# Side-chain replacements in a nanobody against a DJ-1/PfpI family protein

The target was a DJ-1/PfpI family protein from Lactobacillales.

Target sequence: MKTAVFLLLNEYADWEGAYLSSQLNQLTDWTVKTASIQKTIHSIGGFQTKVDYSINEIPLETELLVLIGGNSWHINSLEITNLIKNRLVAGKTVAAICGRVMSNIQTCLDSWKNKL

Starting nanobody, numbered sequentially along the chain: QVQLQESGGGTVQPGGSLKLSCSAAPERNLIILAMGWFRQAPGQEREFVAGIDSVDGSTYYADSVKGRFTISRDNAMNAVYLQMNSVKAEDTAVYYCAAGLWVDDVGEEEDYDYWGQGTQVTVSS

Folding the sequences together gives this model.
């Protein structure tokens, strides 16, 4: 059983993860879970989502971490940056949907390089 | 697992000041997203005093302590402090430090996952 965890922040972009999550969760060897820093979040489309995991509780064996964009990625969170960094260092897969998400990841990586 | 240790409790005169400290010792690199102080007087329900969001540093206070108490933290969130100024007899209680793995509602007891054993604060003439 492979798990994909979708990282959703408050005001997440409903459309970005909708197709991938739907396709993966219908496969017999995959399950889809959600994670955030809040137990309950609202999408840009107004959907209330109760997430499965805190960012602390994402299982180590998670096959795929999917970053979903939205209006909250302007936050420069060390906690989210460390989550992403730890997965990349461990050789685990991280996927991102949305240009703003990728911009935030690059900014965090550049900051990390400056501290080495 | 997060182990929380309060210190700084004691007796203080009305109008005086006292500073409470709470040190957190998380097992592994567990990320604490919220820390707060609650208090319980004998025969009363435990009530929120102050809280801090670790992600953006926002602070929250119960109306009864606003303007008199200040919550703060160190840079690594290994410790959180409660500066108690202009204390009143009504502030007499056991003060508990709490830590949460979520940041939804810093003022709600149910959003905290780990609790200290408490430290007594007594305001007396």
């Amino acid at each position: 059983m492979k798990t994909a965890v979708f990282l959703l922040l408050n005001e997440y972009a409903d459309w970005e993860g909708a197709y991938l999550s739907s396709q993966l969760n219908q496969l017999t060897d995959w399950t889809v879970k959600t994670a955030s820093i809040q137990k309950t979040i609202h999408s840009i489309g107004g959907f209330q989502t109760k997430v499965d995991y805190s960012i602390n509780e994402i299982p180590l064996e998670t096959e795929l971490l999917v970053l979903i964009g939205g209006n909250s990625w302007h936050i420069n969170s060390l906690e989210i940056t460390n989550l992403i960094k730890n997965r990349l260092v461990a050789g685990k897969t991280v996927a991102a949907i949305c240009g703003r998400v990728m911009s935030n990841i690059q900014t965090c990586l550049d900051s990390w390089k400056n501290k080495l | 697992q997060v182990q929380l240790q309060e210190s700084g409790g004691g007796t203080v005169q009305p109008g005086g000041s006292l500073k409470l400290s709470c040190s957190a010792a998380p097992e592994r690199n567990l990320i604490i997203l919220a820390m707060g102080w609650f208090r319980q007087a004998p025969g009363q329900e435990r009530e929120f005093v102050a809280g801090i969001d670790s992600v953006d540093g926002s602070t929250y206070y119960a109306d009864s302590v606003k303007g008199r108490f200040t919550i703060s933290r160190d840079n690594a969130m290994n410790a959180v402090y409660l500066q108690m100024n202009s204390v009143k007899a009504e502030d007499t209680a056991v003060y508990y430090c709490a830590a949460g793995l979520w940041v939804d509602d810093v003022g709600e007891e149910e959003d905290y996952d780990y609790w200290g054993q408490g430290t007594q604060v007594t305001v007396s003439s």

All structures and binding outcomes described here are computational predictions, and none was measured.

## 1. Positions 29, 33, 54 and 101

The first design combined N29->I and L33->I in CDR1, S54->A in CDR2 and L101->G in CDR3, and it underperformed the starting sequence in silico. Binder L33 had rested against target I37 and E79, while the other three residues only grazed the surface. No reliable pose emerged, so the decline could not be traced to a particular contact. The starting nanobody remained the parent sequence.

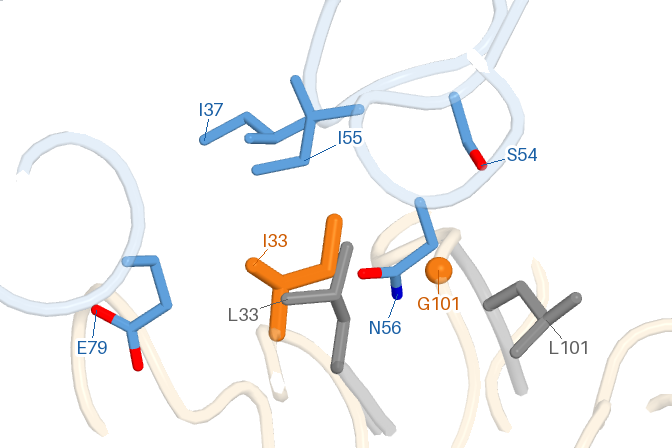
L33->I and L101->G are shown with old side chains in gray, new ones in orange, and target I37, S54, I55, N56 and E79 in blue. The close-ups each come from a single predicted structure, whose polar contacts are dashed; some don't hold up in repeat predictions, and the text doesn't count them.

## 2. Position 30

With L30->I alone in CDR1, the design performed about as well as the parent sequence in silico. The leucine had lain against target N56. Isoleucine preserves its size and hydrophobicity, which may explain the tolerance, although the new pose was uncertain. The replacement was not retained.

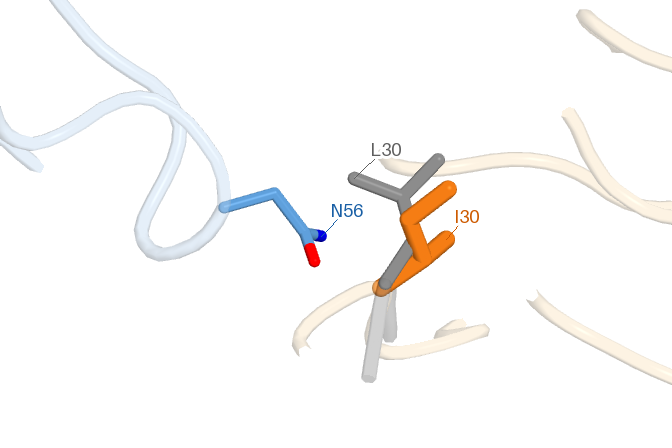
L30->I is shown beside target N56.

## 3. Positions 31, 33, 102 and 104

Together, I31->K, L33->E, W102->N and D104->W underperformed in silico. Binder I31 and L33 had covered target I55 and I37, respectively, and both met target E79. In CDR3, W102 had spread across target I37 to K39, V51, Y53 and S54, while D104 hydrogen-bonded to the target backbone. The new complex could not be modelled with confidence, but putting charged or polar groups on partly hydrophobic surfaces was a plausible cost.

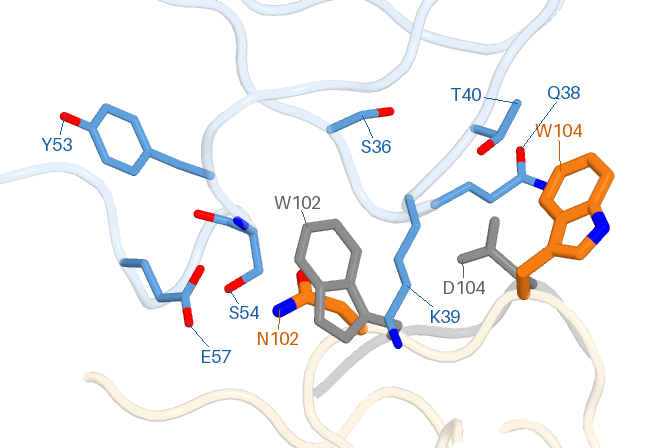
D104->W and W102->N are laid onto the parent pose, near target residues including Q38, K39, T40 and Y53.

## 4. Positions 33, 101, 104 and 111

A design carrying L33->I, L101->M, D104->E and D111->Y underperformed the parent sequence in silico. Binder D111 had formed a salt bridge with target K39, which neutral tyrosine cannot make. Glutamate at 104 kept the charge but may have overshot the backbone of target K39 and T40. Without a dependable pose, neither explanation could be checked.

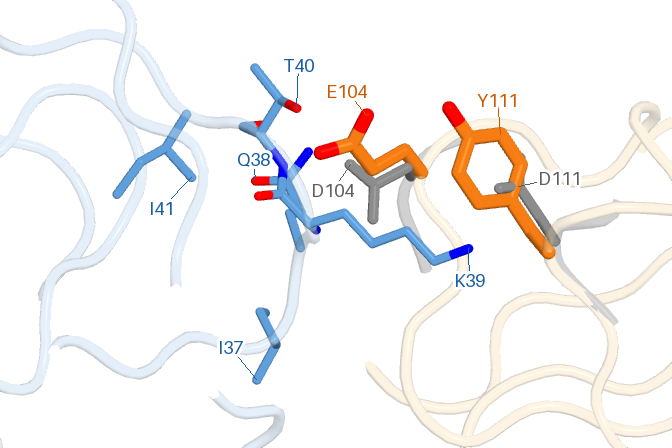
D104->E and D111->Y are superimposed on the parent pose beside target I37 through I41.

## 5. Position 101

On its own, L101->P in CDR3 underperformed in silico. The leucine had only brushed target S54 and N56, so lost packing offered little explanation, and the new binding mode was unresolved. Proline restricts the backbone and lacks an amide hydrogen, so it may have distorted the loop just before binder W102.

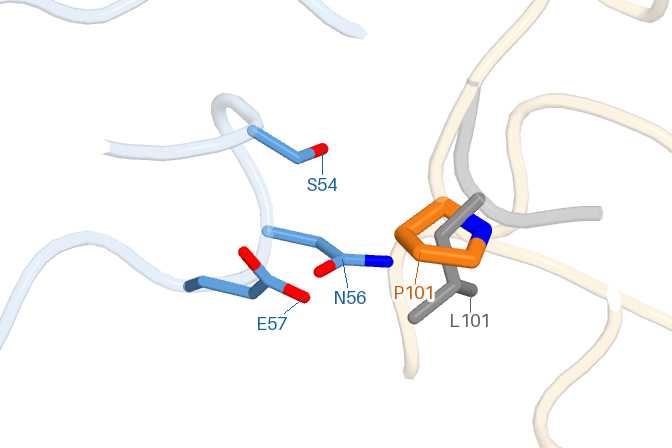
L101->P appears with target S54, N56 and E57.

## 6. Position 104

The CDR3 replacement D104->S gave a design that underperformed in silico. Aspartate had sat against target Q38 and K39 and hydrogen-bonded to the backbone of K39 and T40. A carboxylate is a good acceptor for backbone amides, and the shorter, neutral serine was probably a poor substitute, though its placement was uncertain.

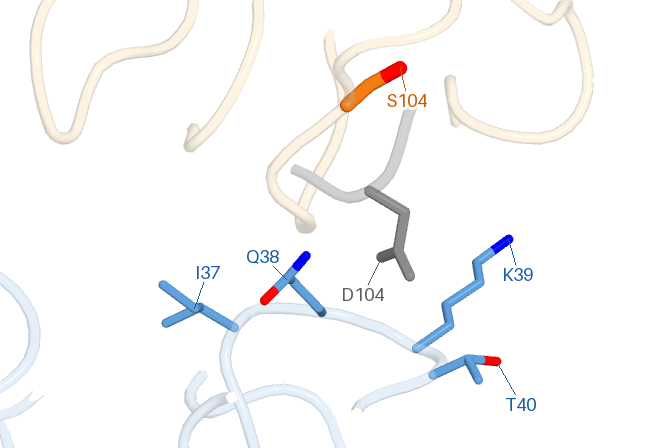
D104->S is overlaid on the parent pose beside target I37 through T40.

## 7. Positions 30, 54, 55 and 103

Combining L30->I, S54->F, V55->F and V103->T produced a design that outperformed the parent sequence in silico by a wide margin. In CDR2, V55 had reached only target I37 and I75, whereas F55 extended to L9, S72, S77 and I80 as well. Binder F54 lay against target E79, which serine had scarcely reached, and framework R73 gained a salt bridge to the same glutamate.

In CDR3, T103 kept the main-chain hydrogen bond with target I37 and added a bond to that residue's backbone, as its hydroxyl allows. Binder I30 made lighter contact with target N56 than leucine had. Fuller coverage of a partly hydrophobic patch and the added polar bonds probably helped, but this design did not separate their contributions. All four replacements entered the new parent sequence.

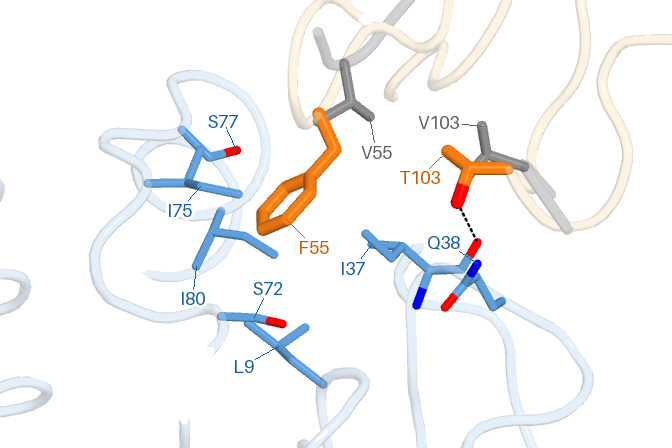
V55->F and V103->T are shown among target L9, I37, Q38, S72, I75, S77 and I80.

## 8. Positions 55, 56, 101 and 103

The set F55->I, D56->Y, L101->D and T103->S greatly underperformed the new parent sequence in silico. Binder I55 touched target I37, I75 and E79 but gave up the ring's contacts with L9, S72, S77 and I80. Binder D104 also lost its bond to the target T40 backbone. S103 preserved threonine's hydrogen bonds, Y56 leaned on target I75, and D101 bonded to target N56. The smaller footprint at 55 was a likely cost that these additions did not offset.

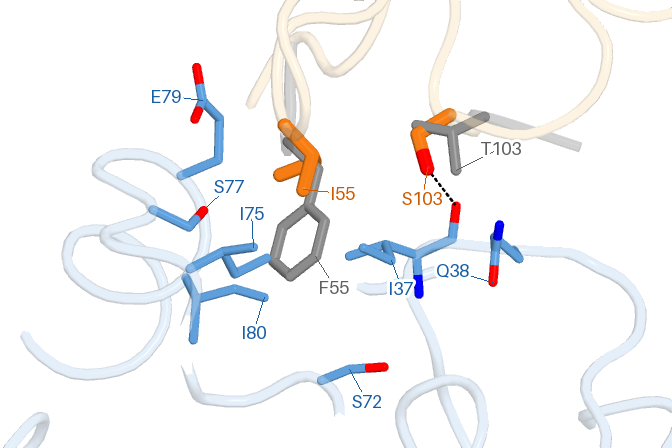
F55->I and T103->S appear with target residues including I37, I75, E79 and I80.

## 9. Positions 32 and 56

Pairing I32->L in CDR1 with D56->V in CDR2 led the design to underperform severely in silico. Binder I32 had only skimmed target E79, as D56 had target I75, and no trustworthy pose was obtained afterward. Such light contacts did not explain so large a decline.

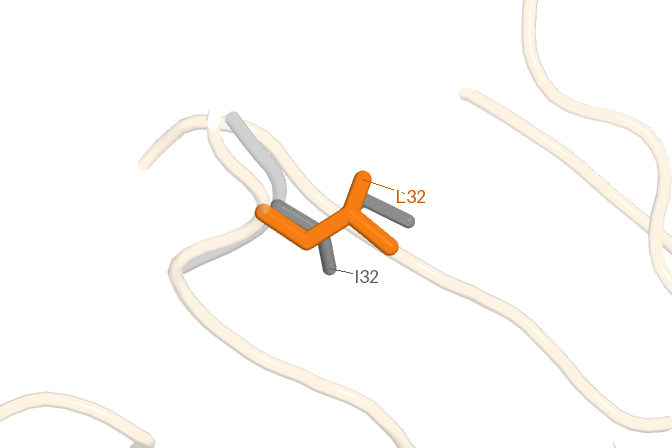
I32->L is shown with no target residue close enough to be drawn.

## 10. Positions 55, 102, 103 and 111

With F55->V, W102->M, T103->V and D111->E, the design underperformed the parent sequence heavily in silico. It gave up the broadly engaged rings at binder positions 55 and 102, together with the hydroxyl at 103, all of which had met target I37. Their removal plausibly undermined the interface, but the pose was uncertain and no single replacement could be blamed.

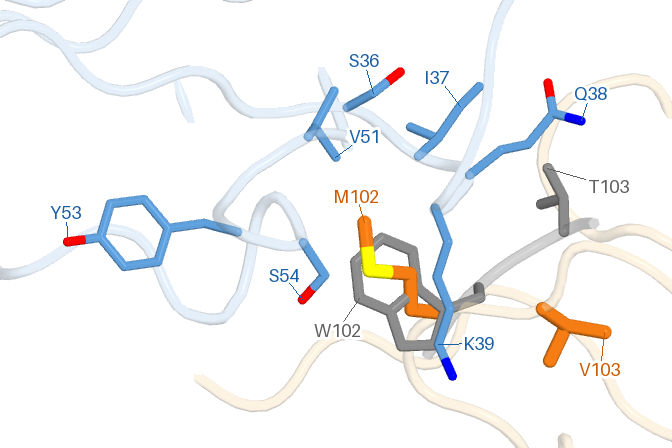
W102->M and T103->V are shown near target residues including I37, K39, V51 and Y53.

## 11. Positions 30, 55, 103 and 110

The replacements I30->L, F55->V, T103->I and E110->D underperformed in silico by a large margin. Binder V55 retained only target I37 and I75. I103 kept the main-chain bond with target I37 but had no hydroxyl for the additional one. These losses apparently outweighed the renewed packing of L30 against target N56 and a faint contact between D110 and target K39.

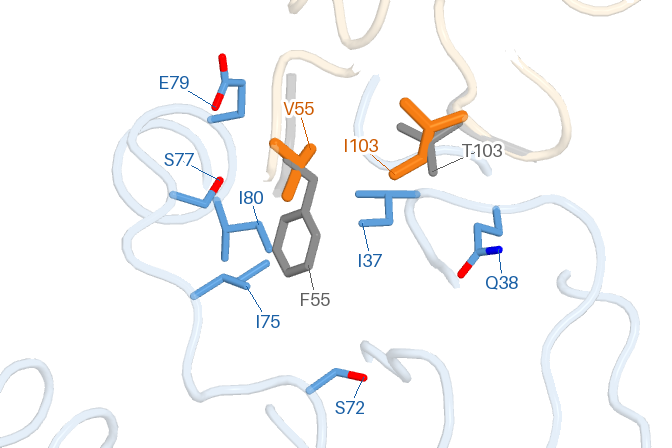
F55->V and T103->I appear with target residues including I37, Q38, I75 and I80.

## 12. Position 33

A design with only L33->T in CDR1 underperformed in silico. Leucine had spanned target I37, I55 and E79, while threonine reached just I37. CDR3 changed as well: binder T103 lost its hydrogen bonds to target I37, and W102 lost its packing there. W102 instead gained contact with target D52 and a bond to the Q38 backbone, while the binder L101 backbone bonded to target N56. The longer, nonpolar leucine therefore seemed to help seat the neighbouring loop.

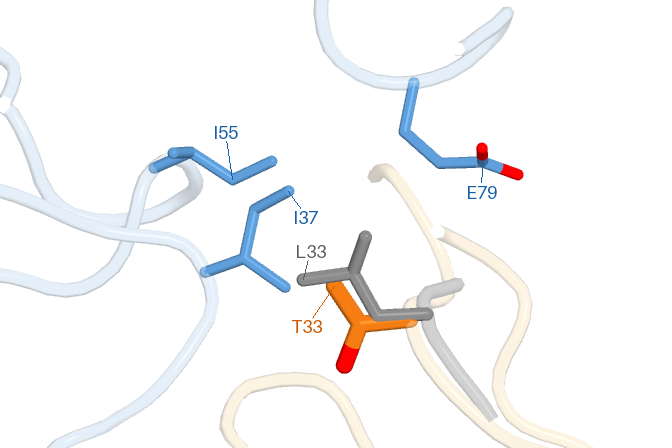
L33->T is shown against target I37, I55 and E79.

## 13. Positions 33 and 103

When L33->I was joined by T103->W, the design greatly underperformed in silico. Binder I33 kept leucine's partners, but W103 made its main-chain bond with target K39 in place of I37. Binder D104 left target Q38, and new hydrogen bonds appeared at binder L101, W102 and D104. The bulky indole may have pushed CDR3 out of register, although its effect was not isolated.

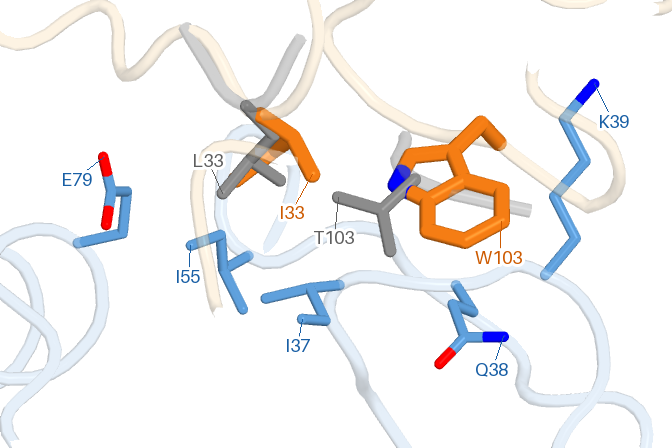
L33->I and T103->W appear with target I37, Q38, K39, I55 and E79.

## 14. Position 34

The single CDR1 replacement A34->K outperformed the parent sequence in silico. Neither side chain made a persistent target contact, so the benefit was presumably indirect. Elsewhere, binder N29 gained a hydrogen bond to target N86, L101 settled against target N56, and T103 added packing with target I37, while D104 lost its bond to the target T40 backbone. A small adjustment of the loops could account for this pattern. K34 was carried into the parent sequence.

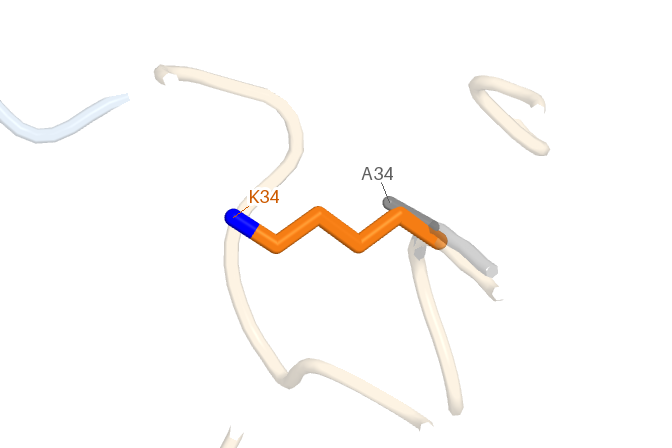
A34->K is shown without target residues, none being near enough to draw.

## 15. Positions 55 and 101

Introducing F55->G and L101->I made the design underperform sharply in silico. Phenylalanine had covered target I37, S72, I75, S77 and I80, whereas glycine made only glancing contact with part of that patch. Binder N29 also lost packing with target N86, as did I31 with target N82 and L83. Because I101 still met target N56, the missing ring was the likelier cause.

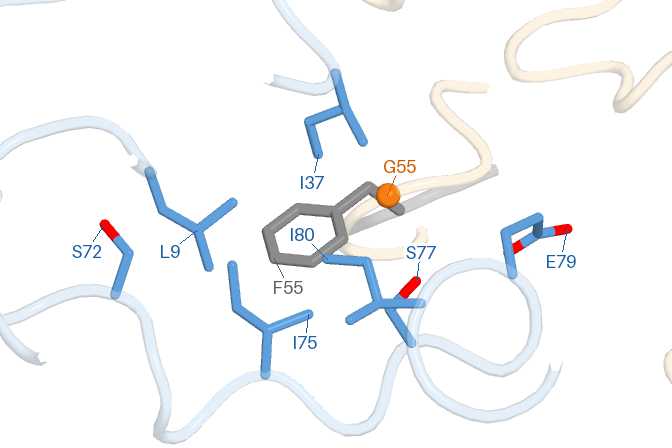
F55->G is shown among target residues including I37, S72, I75, S77 and I80.

## 16. Position 55

Tested alone, F55->V in CDR2 underperformed the parent sequence in silico by a wide margin. Valine held on to target I37 but lost S72, I75, S77 and I80. This design isolated the importance of binder position 55. Since valine is also nonpolar, the patch appeared to need the reach and broad face of the ring in addition to hydrophobicity.

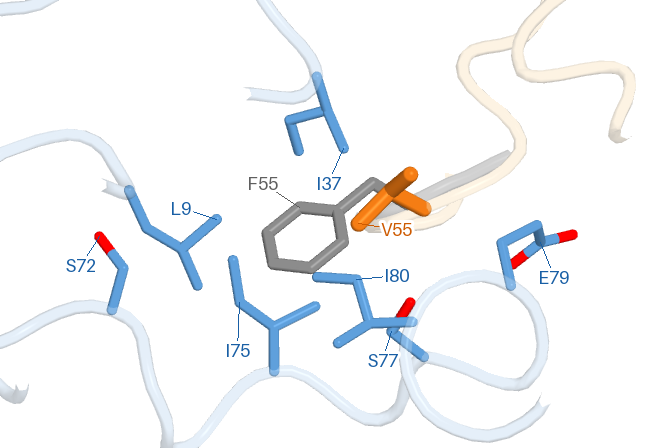
F55->V appears with target residues including I37, S72, I75, S77 and I80.

## 17. Positions 29 and 111

The pair N29->Q in CDR1 and D111->E in CDR3 outperformed the parent sequence in silico. Each lengthened a side chain by one methylene without changing its functional group. Q29 still lay against target N86 but lost the hydrogen bond, E111 maintained the salt bridge with target K39, and binder F54 regained packing with target E79. Extra reach may have eased the fit, though the contacts did not clearly explain the gain. Both replacements were kept.

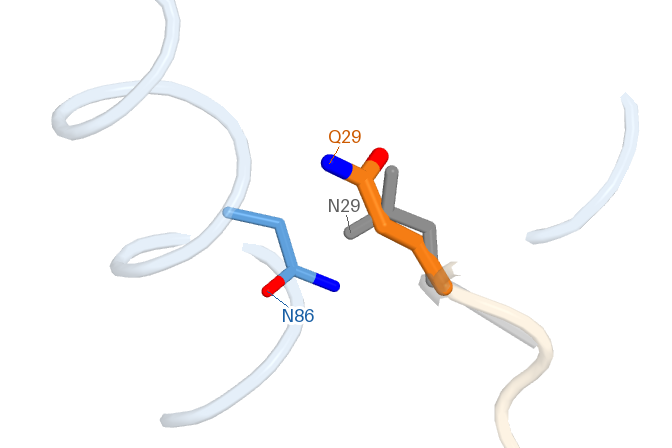
N29->Q is shown beside target N86.

## What the predictions favor

Design 17 was the best overall and far outperformed the starting nanobody in silico, with a confidently predicted interface. It carried N29->Q, L30->I, A34->K, S54->F, V55->F, V103->T and D111->E.

Final sequence: QVQLQESGGGTVQPGGSLKLSCSAAPERQIIILKMGWFRQAPGQEREFVAGIDFFDGSTYYADSVKGRFTISRDNAMNAVYLQMNSVKAEDTAVYYCAAGLWTDDVGEEEEYDYWGQGTQVTVSS

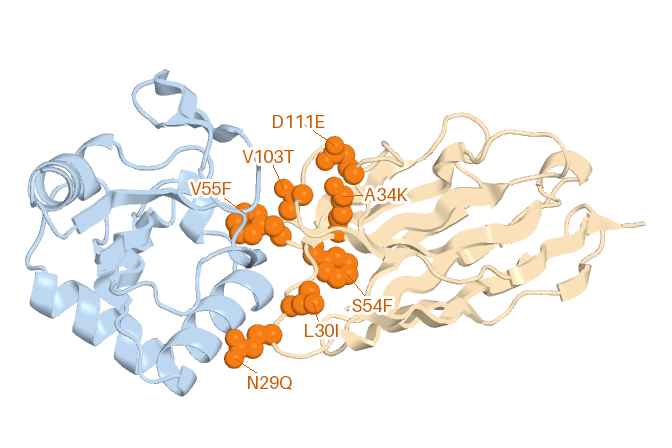
The final complex is shown with the target in pale blue, the binder in pale orange and side chains that differ from the start as orange spheres.

The predictions favor a binder that surrounds target I37 with all three CDRs. The clearest preference is for phenylalanine at binder position 55, reaching toward target I75 and I80. Leucine at 33 spans target I37 and I55, while binder I31 covers target I55, E79, N82 and L83. Tryptophan at 102 extends across to target V51 and Y53, although it was never replaced alone.

Around this nonpolar core, the models favor well-placed polar groups. Threonine at binder position 103 and aspartate at 104 bond to the target backbone, an acidic residue at 111 pairs with target K39, and framework R73 pairs with target E79, against which binder F54 also rests. Lysine at 34 is favored despite having no steady contact.

The predictions argue against smaller side chains at binder position 55, threonine at 33, proline at 101 and serine at 104. Less directly, the combined replacements caution against removing the ring at 102, placing bulky or purely nonpolar residues at 103, losing the charge at 111, or assuming that lightly engaged positions such as 32 and 56 are free to vary.